# Changing a nanobody against a DUF985 domain protein

The target is a DUF985 domain-containing protein from Basidiomycota.

Target sequence: MTTSPDYMSYTIPNSVLIKQLKMIQHTEGGFFAETDRQEEQVPSPWAVGKAMRPLATSIYYLLTPDEPSGVFHMNKSATMHVLHQGRAEYTLITPGTPPKVERKVMGPNIHAGEVLQLLVPTGVWKMSRLLPKDREAAASQEDGKECYGCLITEVVFPGFVWQDHAFLTPSGFFELFRDHDSPEARELIKHVKNE

Starting nanobody, numbered sequentially along the chain: QVQLQESGGGLVQAGGSLRLSCAASGRTGSLYEMGWFRQAPGKEREFVAAVYWNDGSTYNADSVKGRFTISRDNAKNTVSLQMNSLKPEDTAVYYCAAILFPLVNPNEIDYWGQGTQVTVSS

This is the structural model for those sequences.
């Protein structure tokens, strides 16, 4: 009898993914590996001065029980997220008055409303995490660290450069929500990168 | 709620140099990017140079590459534009621009300065 959870057949163990895909820890949390960077350059419609960027870039991104969550960040370019295995909850904050907060689960159970692809537009703040119950299940099982996670591809277009990226700061968070005392803000600020 | 104040404009001979400065005041803790645009009579406002506040990296429009250098002073919330080898076609009103967190519309500048005139005589 296997101890593997059946979150819709988490087929490849996390240690195998990290080793075989040559993944390293990411500053946002989790693990990543760049898979493609196009040589052709295009002016970005979202960069000031239409700065040149690669046509597109892609990465693998992996959350594991040991690296179970990221922090809020955004990209000026659009990012398509494509699921390979597992699941994670994405929280998206679209700026506005009031800001719009959306939660979506990327996962294989489409009958339960989970999604296989998630497009995040320019300037939307996002973070992802393993669901709390999956973290608990992983902690309660002998090989749980290998059998729970979320592996995706991210495609960024125009391609990724650090100049287009930002982590949400505490001061930016307060401006986004106009104060930090709301119940929603108290929950979300836990995922804002310090300094 | 951010105010941008330019200074340093004026009249200069072709081949000369000028240094523009822009001080940001008010709620500046969320600065993401600052830069310079310019507008010549009868022309559209055009990008000149910008600096990212988080890491200090810069970039310039092709028309001023090698001649203009943008820099920042984090402690004073100031951006400067060193303009060398000035040409008559650099004559324009120069505007300071700022983008703040959160990035509500990445295609729009959040704040503009009032502008400062630069005139390059032949």
């Amino acid at each position: 009898m296997t101890t593997s959870p059946d979150y819709m057949s988490y087929t490849i163990p996390n240690s195998v993914l990290i080793k075989q895909l040559k993944m390293i820890q990411h500053t946002e949390g989790g693990f990543f590996a760049e898979t493609d960077r196009q040589e052709e350059q295009v002016p970005s419609p979202w960069a000031v001065g239409k700065a040149m960027r690669p046509l597109a870039t892609s990465i693998y991104y992996l959350l594991t029980p040991d690296e179970p969550s990221g922090v809020f960040h955004m990209n000026k370019s659009a990012t398509m997220h494509v699921l390979h295995q597992g699941r994670a909850e994405y929280t998206l904050i679209t700026p506005g008055t009031p800001p719009k907060v959306e939660r979506k689960v990327m996962g294989p159970n489409i009958h339960a409303g989970e999604v296989l692809q998630l497009l995040v537009p320019t300037g939307v703040w996002k973070m992802s995490r393993l669901l709390p119950k999956d973290r608990e299940a992983a902690a309660s099982q002998e090989d749980g660290k290998e059998c729970y996670g979320c592996l995706i591809t991210e495609v960024v277009f125009p391609g990724f450069v650090w100049q287009d990226h930002a982590f949400l700061t505490p001061s930016g968070f307060f401006e986004l929500f106009r104060d930090h005392d709301s119940p929603e803000a108290r929950e979300l600020i836990k995922h804002v990168k310090n300094e | 709620q951010v105010q941008l104040q330019e200074s340093g404009g004026g009249l200069v001979q072709a081949g000369g140099s000028l240094r523009l400065s822009c001080a940001a005041s008010g709620r500046t803790g969320s600065l993401y990017e600052m830069g310079w645009f310019r507008q010549a009579p009868g022309k559209e406002r055009e990008f000149v140079a910008a600096v990212y506040w988080n890491d200090g990296s810069t970039y310039n429009a092709d028309s001023v590459k090698g001649r203009f250098t943008i820099s920042r002073d984090n402690a004073k919330n100031t951006v400067s534009l060193q303009m060398n080898s000035l040409k008559p076609e650099d004559t324009a009103v120069y505007y300071c621009a700022a983008i703040l967190f959160p990035l509500v519309n990445p295609n729009e500048i959040d704040y503009w300065g009032q502008g400062t005139q630069v005139t390059v005589s032949s």

All structures and outcomes here come from computation, and none has been measured.

## 1. What happens with I to T at position 99 and V to A at position 104 of the binder?

The variant ranks worse than the starting design, which remains the baseline. Both positions lie in CDR3, where I99 grazes target V48 and V104 rests against target P95. The changes remove nonpolar surface, which may matter, but the variant has no reliable pose and the two effects cannot be separated.

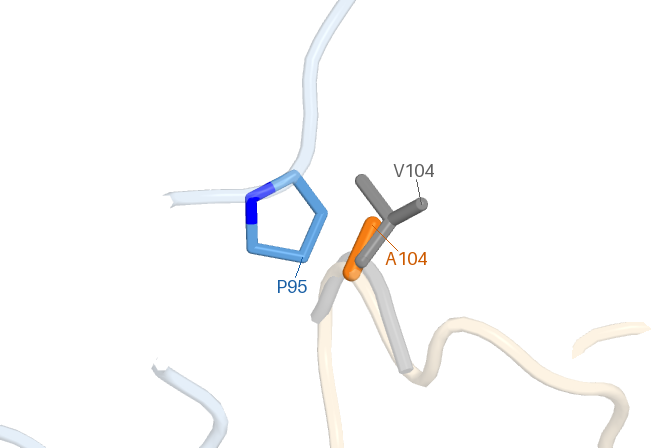
V to A at position 104 near target P95, with the old side chain in gray, the new one in orange and the target in blue. Only one of the repeated predictions is pictured each time, with dashes for its possible hydrogen bonds; the text goes by what most predictions agree on, which may be fewer bonds.

## 2. How does the binder fare with R to L at position 27 and V to T at position 104?

Computed binding goes down. In the baseline, R27 in CDR1 forms a salt bridge with target E175, and V104 lies against target P95. Leucine cannot pair with a charge, and threonine brings a hydroxyl to a nonpolar contact. Either could contribute, though the model cannot place this variant with confidence.

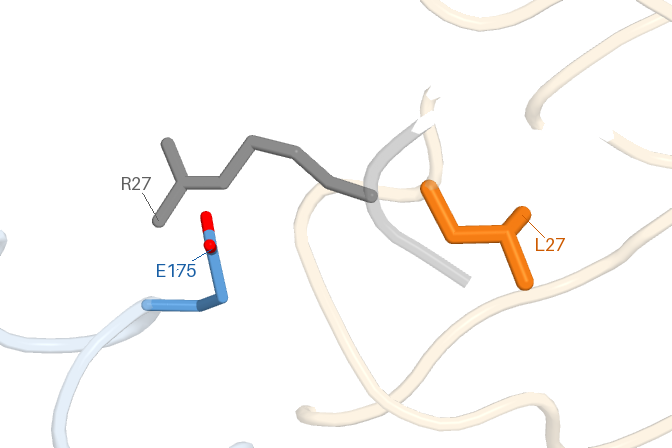
R to L at position 27 near target E175, with the variant laid onto the baseline pose.

## 3. What does Y to N at position 52 do?

This change is predicted to be damaging. Y52, in CDR2, hydrogen-bonds to target R53 and sits against target Q163. Asparagine can also form hydrogen bonds, but it is shorter and has no ring, so lost reach and packing surface are a plausible cause. Its own contacts are uncertain.

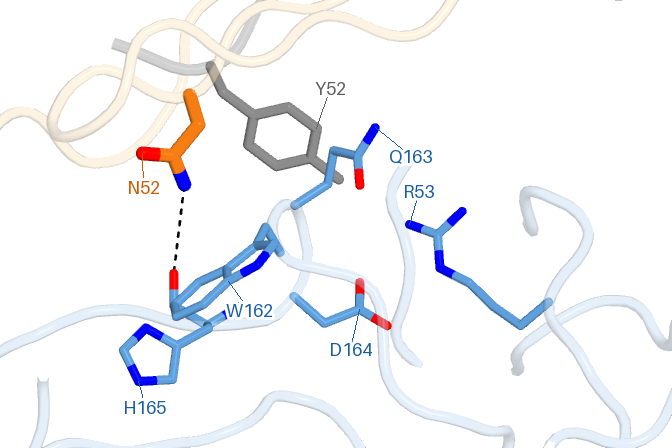
Y to N at position 52, with target R53 and W162 through H165.

## 4. What about R to Y at position 27, Y to Q at position 52 and S to D at position 57?

The variant ranks far worse, and no dependable pose emerges. It gives up the charge that pairs with target E175, along with the tyrosine that meets target R53 and Q163. It also adds an acid in CDR2, where S57 only brushes target Q163. No single change can be assigned the loss.

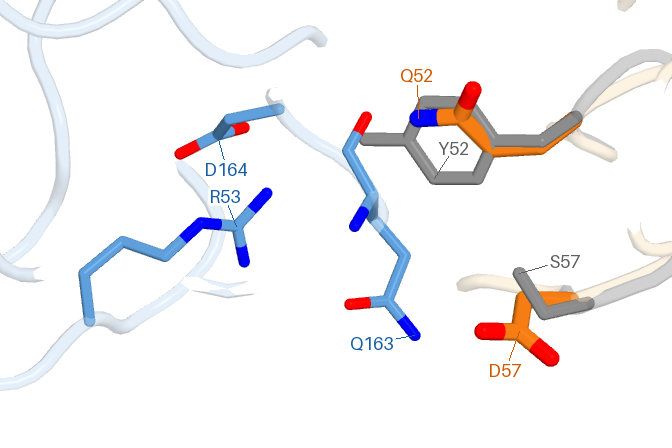
Y to Q at position 52 and S to D at position 57, laid onto the baseline pose near target R53, Q163 and D164.

## 5. Does L to I at position 103 matter?

Yes, the nanobody is less likely to bind, by the model. L103 in CDR3 leans on target M74. Isoleucine has the same size and is similarly nonpolar, which suggests that shape matters here, but without a trustworthy pose the cause stays open.

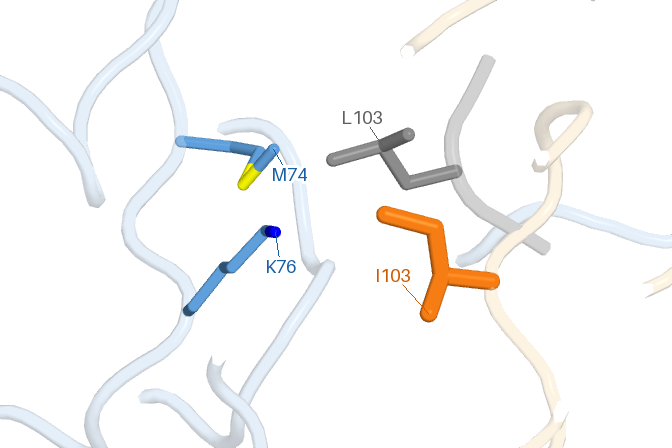
L to I at position 103, beside target M74 and K76.

## 6. What follows from L to T at position 103, V to A at position 104 and N to D at position 107?

Computed binding goes up, and this variant becomes the baseline. The binder shifts on the target. Position 103 trades packing against target M74 for a hydrogen bond from its backbone to target K76. Position 104 moves from target P95 to T122, and position 107 leaves target W46 without finding a steady partner.

CDR2 gains hydrogen bonds, from N54 to the backbone of target W162 and from D55 and S57 to target Q163. Meanwhile binder Y32 leaves target M74, F37 leaves target V48, and E33 loses its salt bridge to target K76. Smaller side chains at 103 and 104 may let the binder settle differently, but the gain belongs to all three changes together. A104 also appears in the first variant, so its value may depend on what accompanies it.

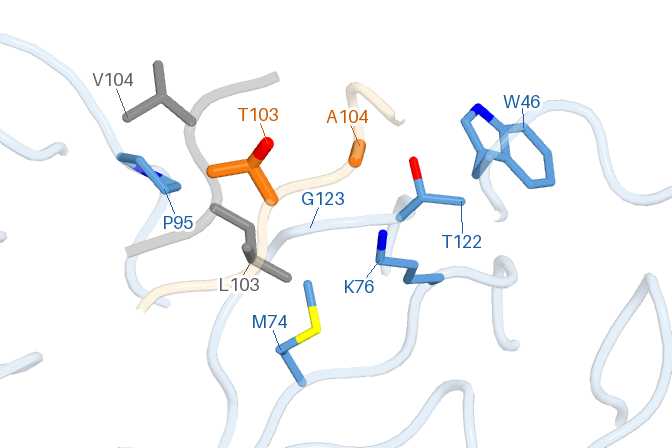
L to T at position 103 and V to A at position 104, among target W46, M74, K76, P95, T122 and G123.

## 7. How do E to D at position 33 and I to T at position 99 play out?

The pair is predicted to be advantageous and joins the baseline. D33 in CDR1 keeps the contact with target V48 and restores the salt bridge to target K76. T99, like the isoleucine before it, only skims target V48.

The pose moves again, returning binder Y32 to target M74 and F37 to target V48. In exchange, Y32 loses its contacts with target Q163 and A166, Y52 loses its hydrogen bond to target R53, and R27 approaches the like-charged target R178. The shorter acid may fit better between target V48 and K76, although this variant does not isolate it.

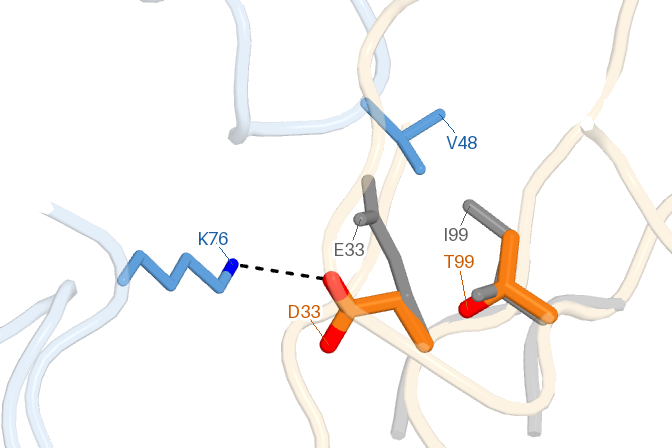
E to D at position 33 and I to T at position 99 near target V48 and K76, with the old binder laid onto the new pose.

## 8. What is the effect of L to R at position 100?

The variant ranks better, so R100 is carried forward. Neither leucine nor arginine at this CDR3 position holds a steady contact with the target, and the contacts do not explain the gain.

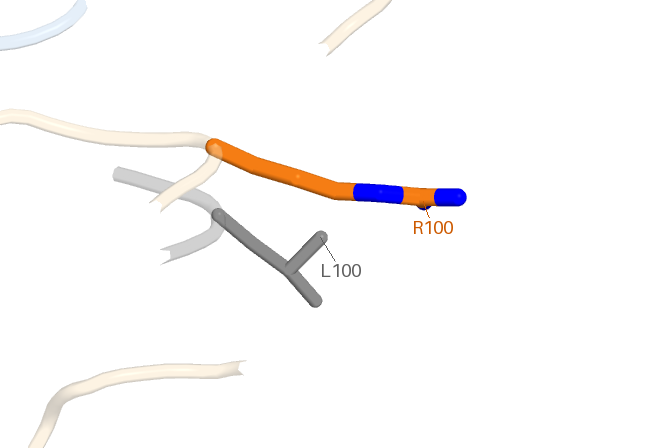
L to R at position 100, with no target residue close enough to be drawn.

## 9. Where do D to E at position 55 and Y to R at position 59 lead?

Computed binding drops sharply. In the baseline's CDR2, D55 lies against target Q163, while Y59 covers target G49 and A51. Glutamate lengthens the first side chain, and arginine replaces a flat ring, well suited to small loop residues, with a flexible charge. Either might disturb the packing, but the new arrangement is unresolved.

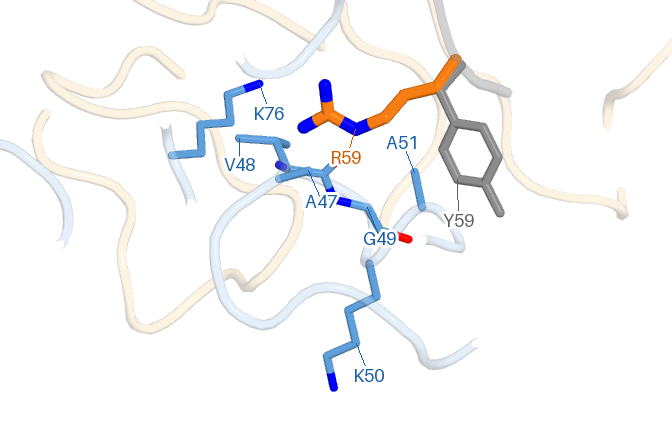
Y to R at position 59, laid onto the baseline pose beside target A47 through A51 and K76.

## 10. What comes of S to T at position 30 and W to F at position 53?

By the model, this variant is much less likely to bind. S30 in CDR1 hardly reaches target E175, whereas W53 in CDR2 presses on target A166. The smaller ring may cover that spot less well, or threonine's extra methyl may disturb CDR1. There is no reliable pose to help distinguish these possibilities.

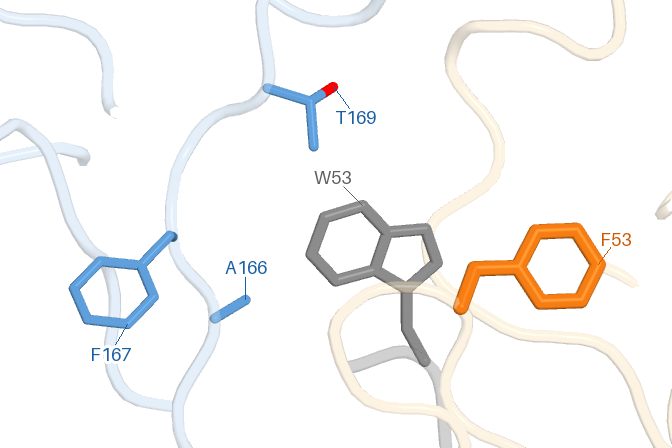
W to F at position 53, near target A166, F167 and T169.

## 11. How does Y to L at position 32 compare with the baseline?

It ranks far worse. Y32 in CDR1 lies against target M74 and K76, whose long side chains offer a good surface for an aromatic ring. Leucine stays hydrophobic but lacks the flat face and the hydroxyl, so hydrophobicity alone appears insufficient. The model finds no convincing placement for the variant.

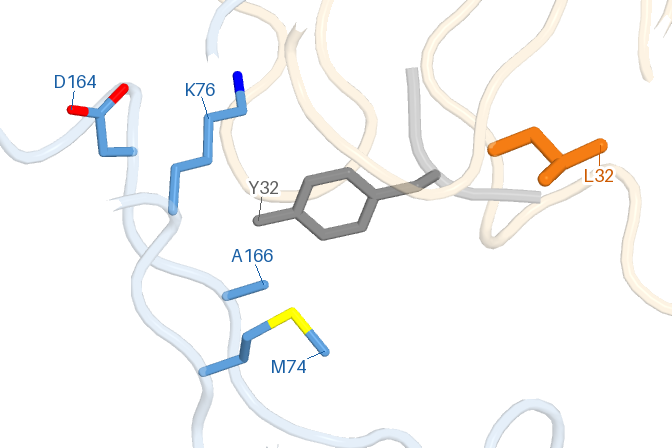
Y to L at position 32, laid onto the baseline pose with target M74, K76, D164 and A166.

## 12. What happens with Y to S at position 52 and T to W at position 103?

The combination is predicted to be severely damaging, and its pose is uncertain. In the current baseline, Y52 rests on target A47 and V48 and hydrogen-bonds to the V48 backbone. T103 shares a backbone-to-backbone hydrogen bond with target W46. Serine probably cannot reach as tyrosine does, and bulky tryptophan may hold the backbones apart, but neither effect is isolated.

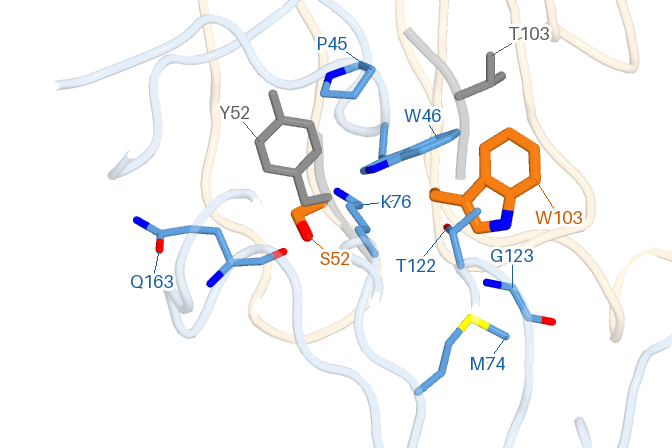
T to W at position 103 and Y to S at position 52, laid onto the baseline pose with target residues including W46, M74, K76 and Q163.

## 13. What about D to E at position 33 and D to S at position 55?

Computed binding goes down. E33 keeps the salt bridge to target K76 but loses the packing against target V48. Position 55 exchanges its contact with target Q163 for a hydrogen bond to the backbone of target F167.

As the binder shifts, Y52 picks up target M74, K76 and the Q163 backbone. However, R27 loses its salt bridge to target E175 and its packing against R178, and framework F47 leaves target G49. The new contacts apparently do not repay these losses. This fits a preference for aspartate at 33, though the change at 55 could also be responsible.

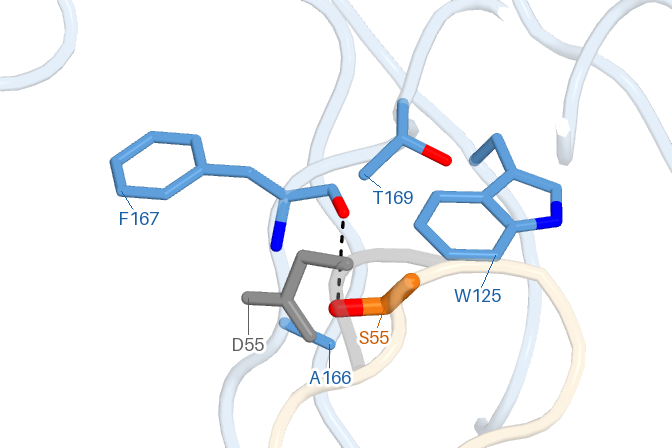
D to S at position 55 near target W125, A166, F167 and T169, with the old binder laid onto the new pose.

## 14. What do R to D at position 27, G to K at position 29 and N to T at position 54 do?

They make binding far less likely, by the model. Aspartate puts a negative charge where R27 pairs with the acidic target E175. Lysine adds bulk where G29, in CDR1, just grazes that same residue. Threonine replaces N54, which nestles against target H165 and A166 and hydrogen-bonds to the H165 backbone. Repulsion, crowding and a lost hydrogen bond are all plausible, with no settled pose to check them against.

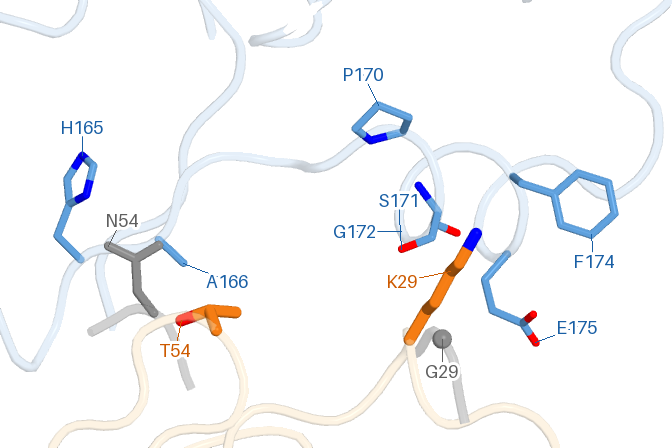
N to T at position 54 and G to K at position 29, laid onto the baseline pose with target residues including H165, A166, S171 and E175.

## 15. How does the binder respond to Y to R at position 32?

Computed binding falls steeply. The change removes the ring lying against target M74 and K76, and the new contacts cannot be assigned reliably. Repulsion from K76 may contribute, but neutral leucine also fares badly here, so losing tyrosine's fit is the simpler shared explanation.

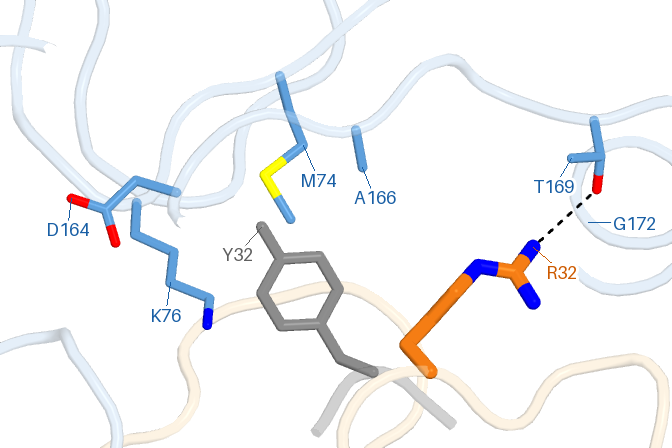
Y to R at position 32, with target residues including M74, K76, D164 and A166.

## 16. What results from G to N at position 29, Y to W at position 32 and Y to A at position 52?

The variant ranks much worse and has no clear pose. Asparagine adds a side chain near target E175, tryptophan enlarges the ring facing target M74 and K76, and alanine removes the ring covering target A47 and V48. With all three changed, this does not show whether tryptophan alone would be tolerated at 32.

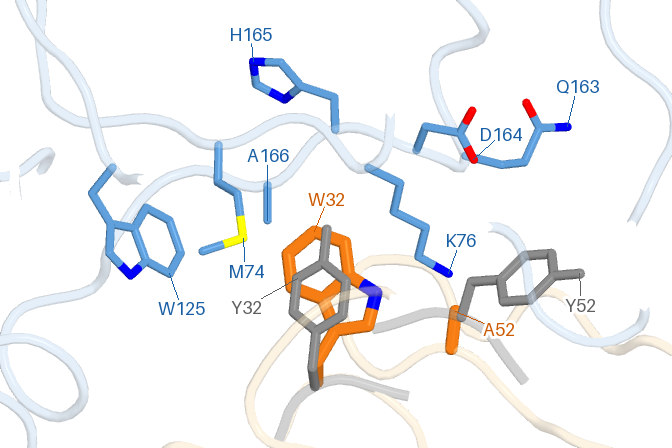
Y to W at position 32 and Y to A at position 52, with target M74, K76, W125 and Q163 through A166.

## Which design ranks best, and what does this target want?

Variant 8 is the best overall. It ranks far better than the start, with moderate confidence in its predicted interface. It carries E to D at position 33, I to T at 99, L to R at 100, L to T at 103, V to A at 104 and N to D at 107.

Final sequence: QVQLQESGGGLVQAGGSLRLSCAASGRTGSLYDMGWFRQAPGKEREFVAAVYWNDGSTYNADSVKGRFTISRDNAKNTVSLQMNSLKPEDTAVYYCAATRFPTANPDEIDYWGQGTQVTVSS

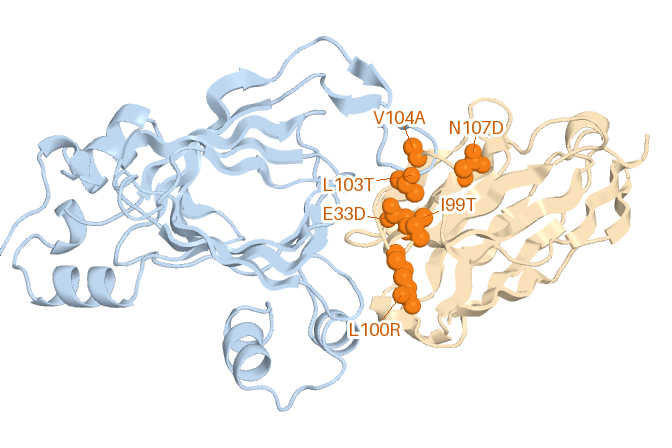
The final complex, with the target in pale blue, the binder in pale orange and the side chains that differ from the start as orange spheres.

The predictions favor a binder that wraps the target loop from P45 to A51. Binder F37, F47, A50 and Y52 surround target V48 with largely aromatic surface, and Y59 covers target G49 and A51. In CDR3, the small residues T103 and A104 pair backbones with target W46 and P45, while F101 meets target P95 and P102 sits among target W46, M74, K76 and G123.

At target M74 and K76, the favored arrangement is tyrosine at binder position 32 beside a short acid at 33. Along target Q163 to A166, it is W53 for packing with the short polar N54 and D55. A positive side chain at 27 complements target E175. Single changes support Y32, Y52 and R100, the last without a contact to explain it. The other preferences rest on combined changes or modelled contacts alone.

The predictions argue most directly against leucine or arginine at 32 and against giving up the tyrosine at 52. More tentatively, they disfavor removing the positive charge at 27, replacing the rings at 53 and 59, and putting a bulky residue at 103.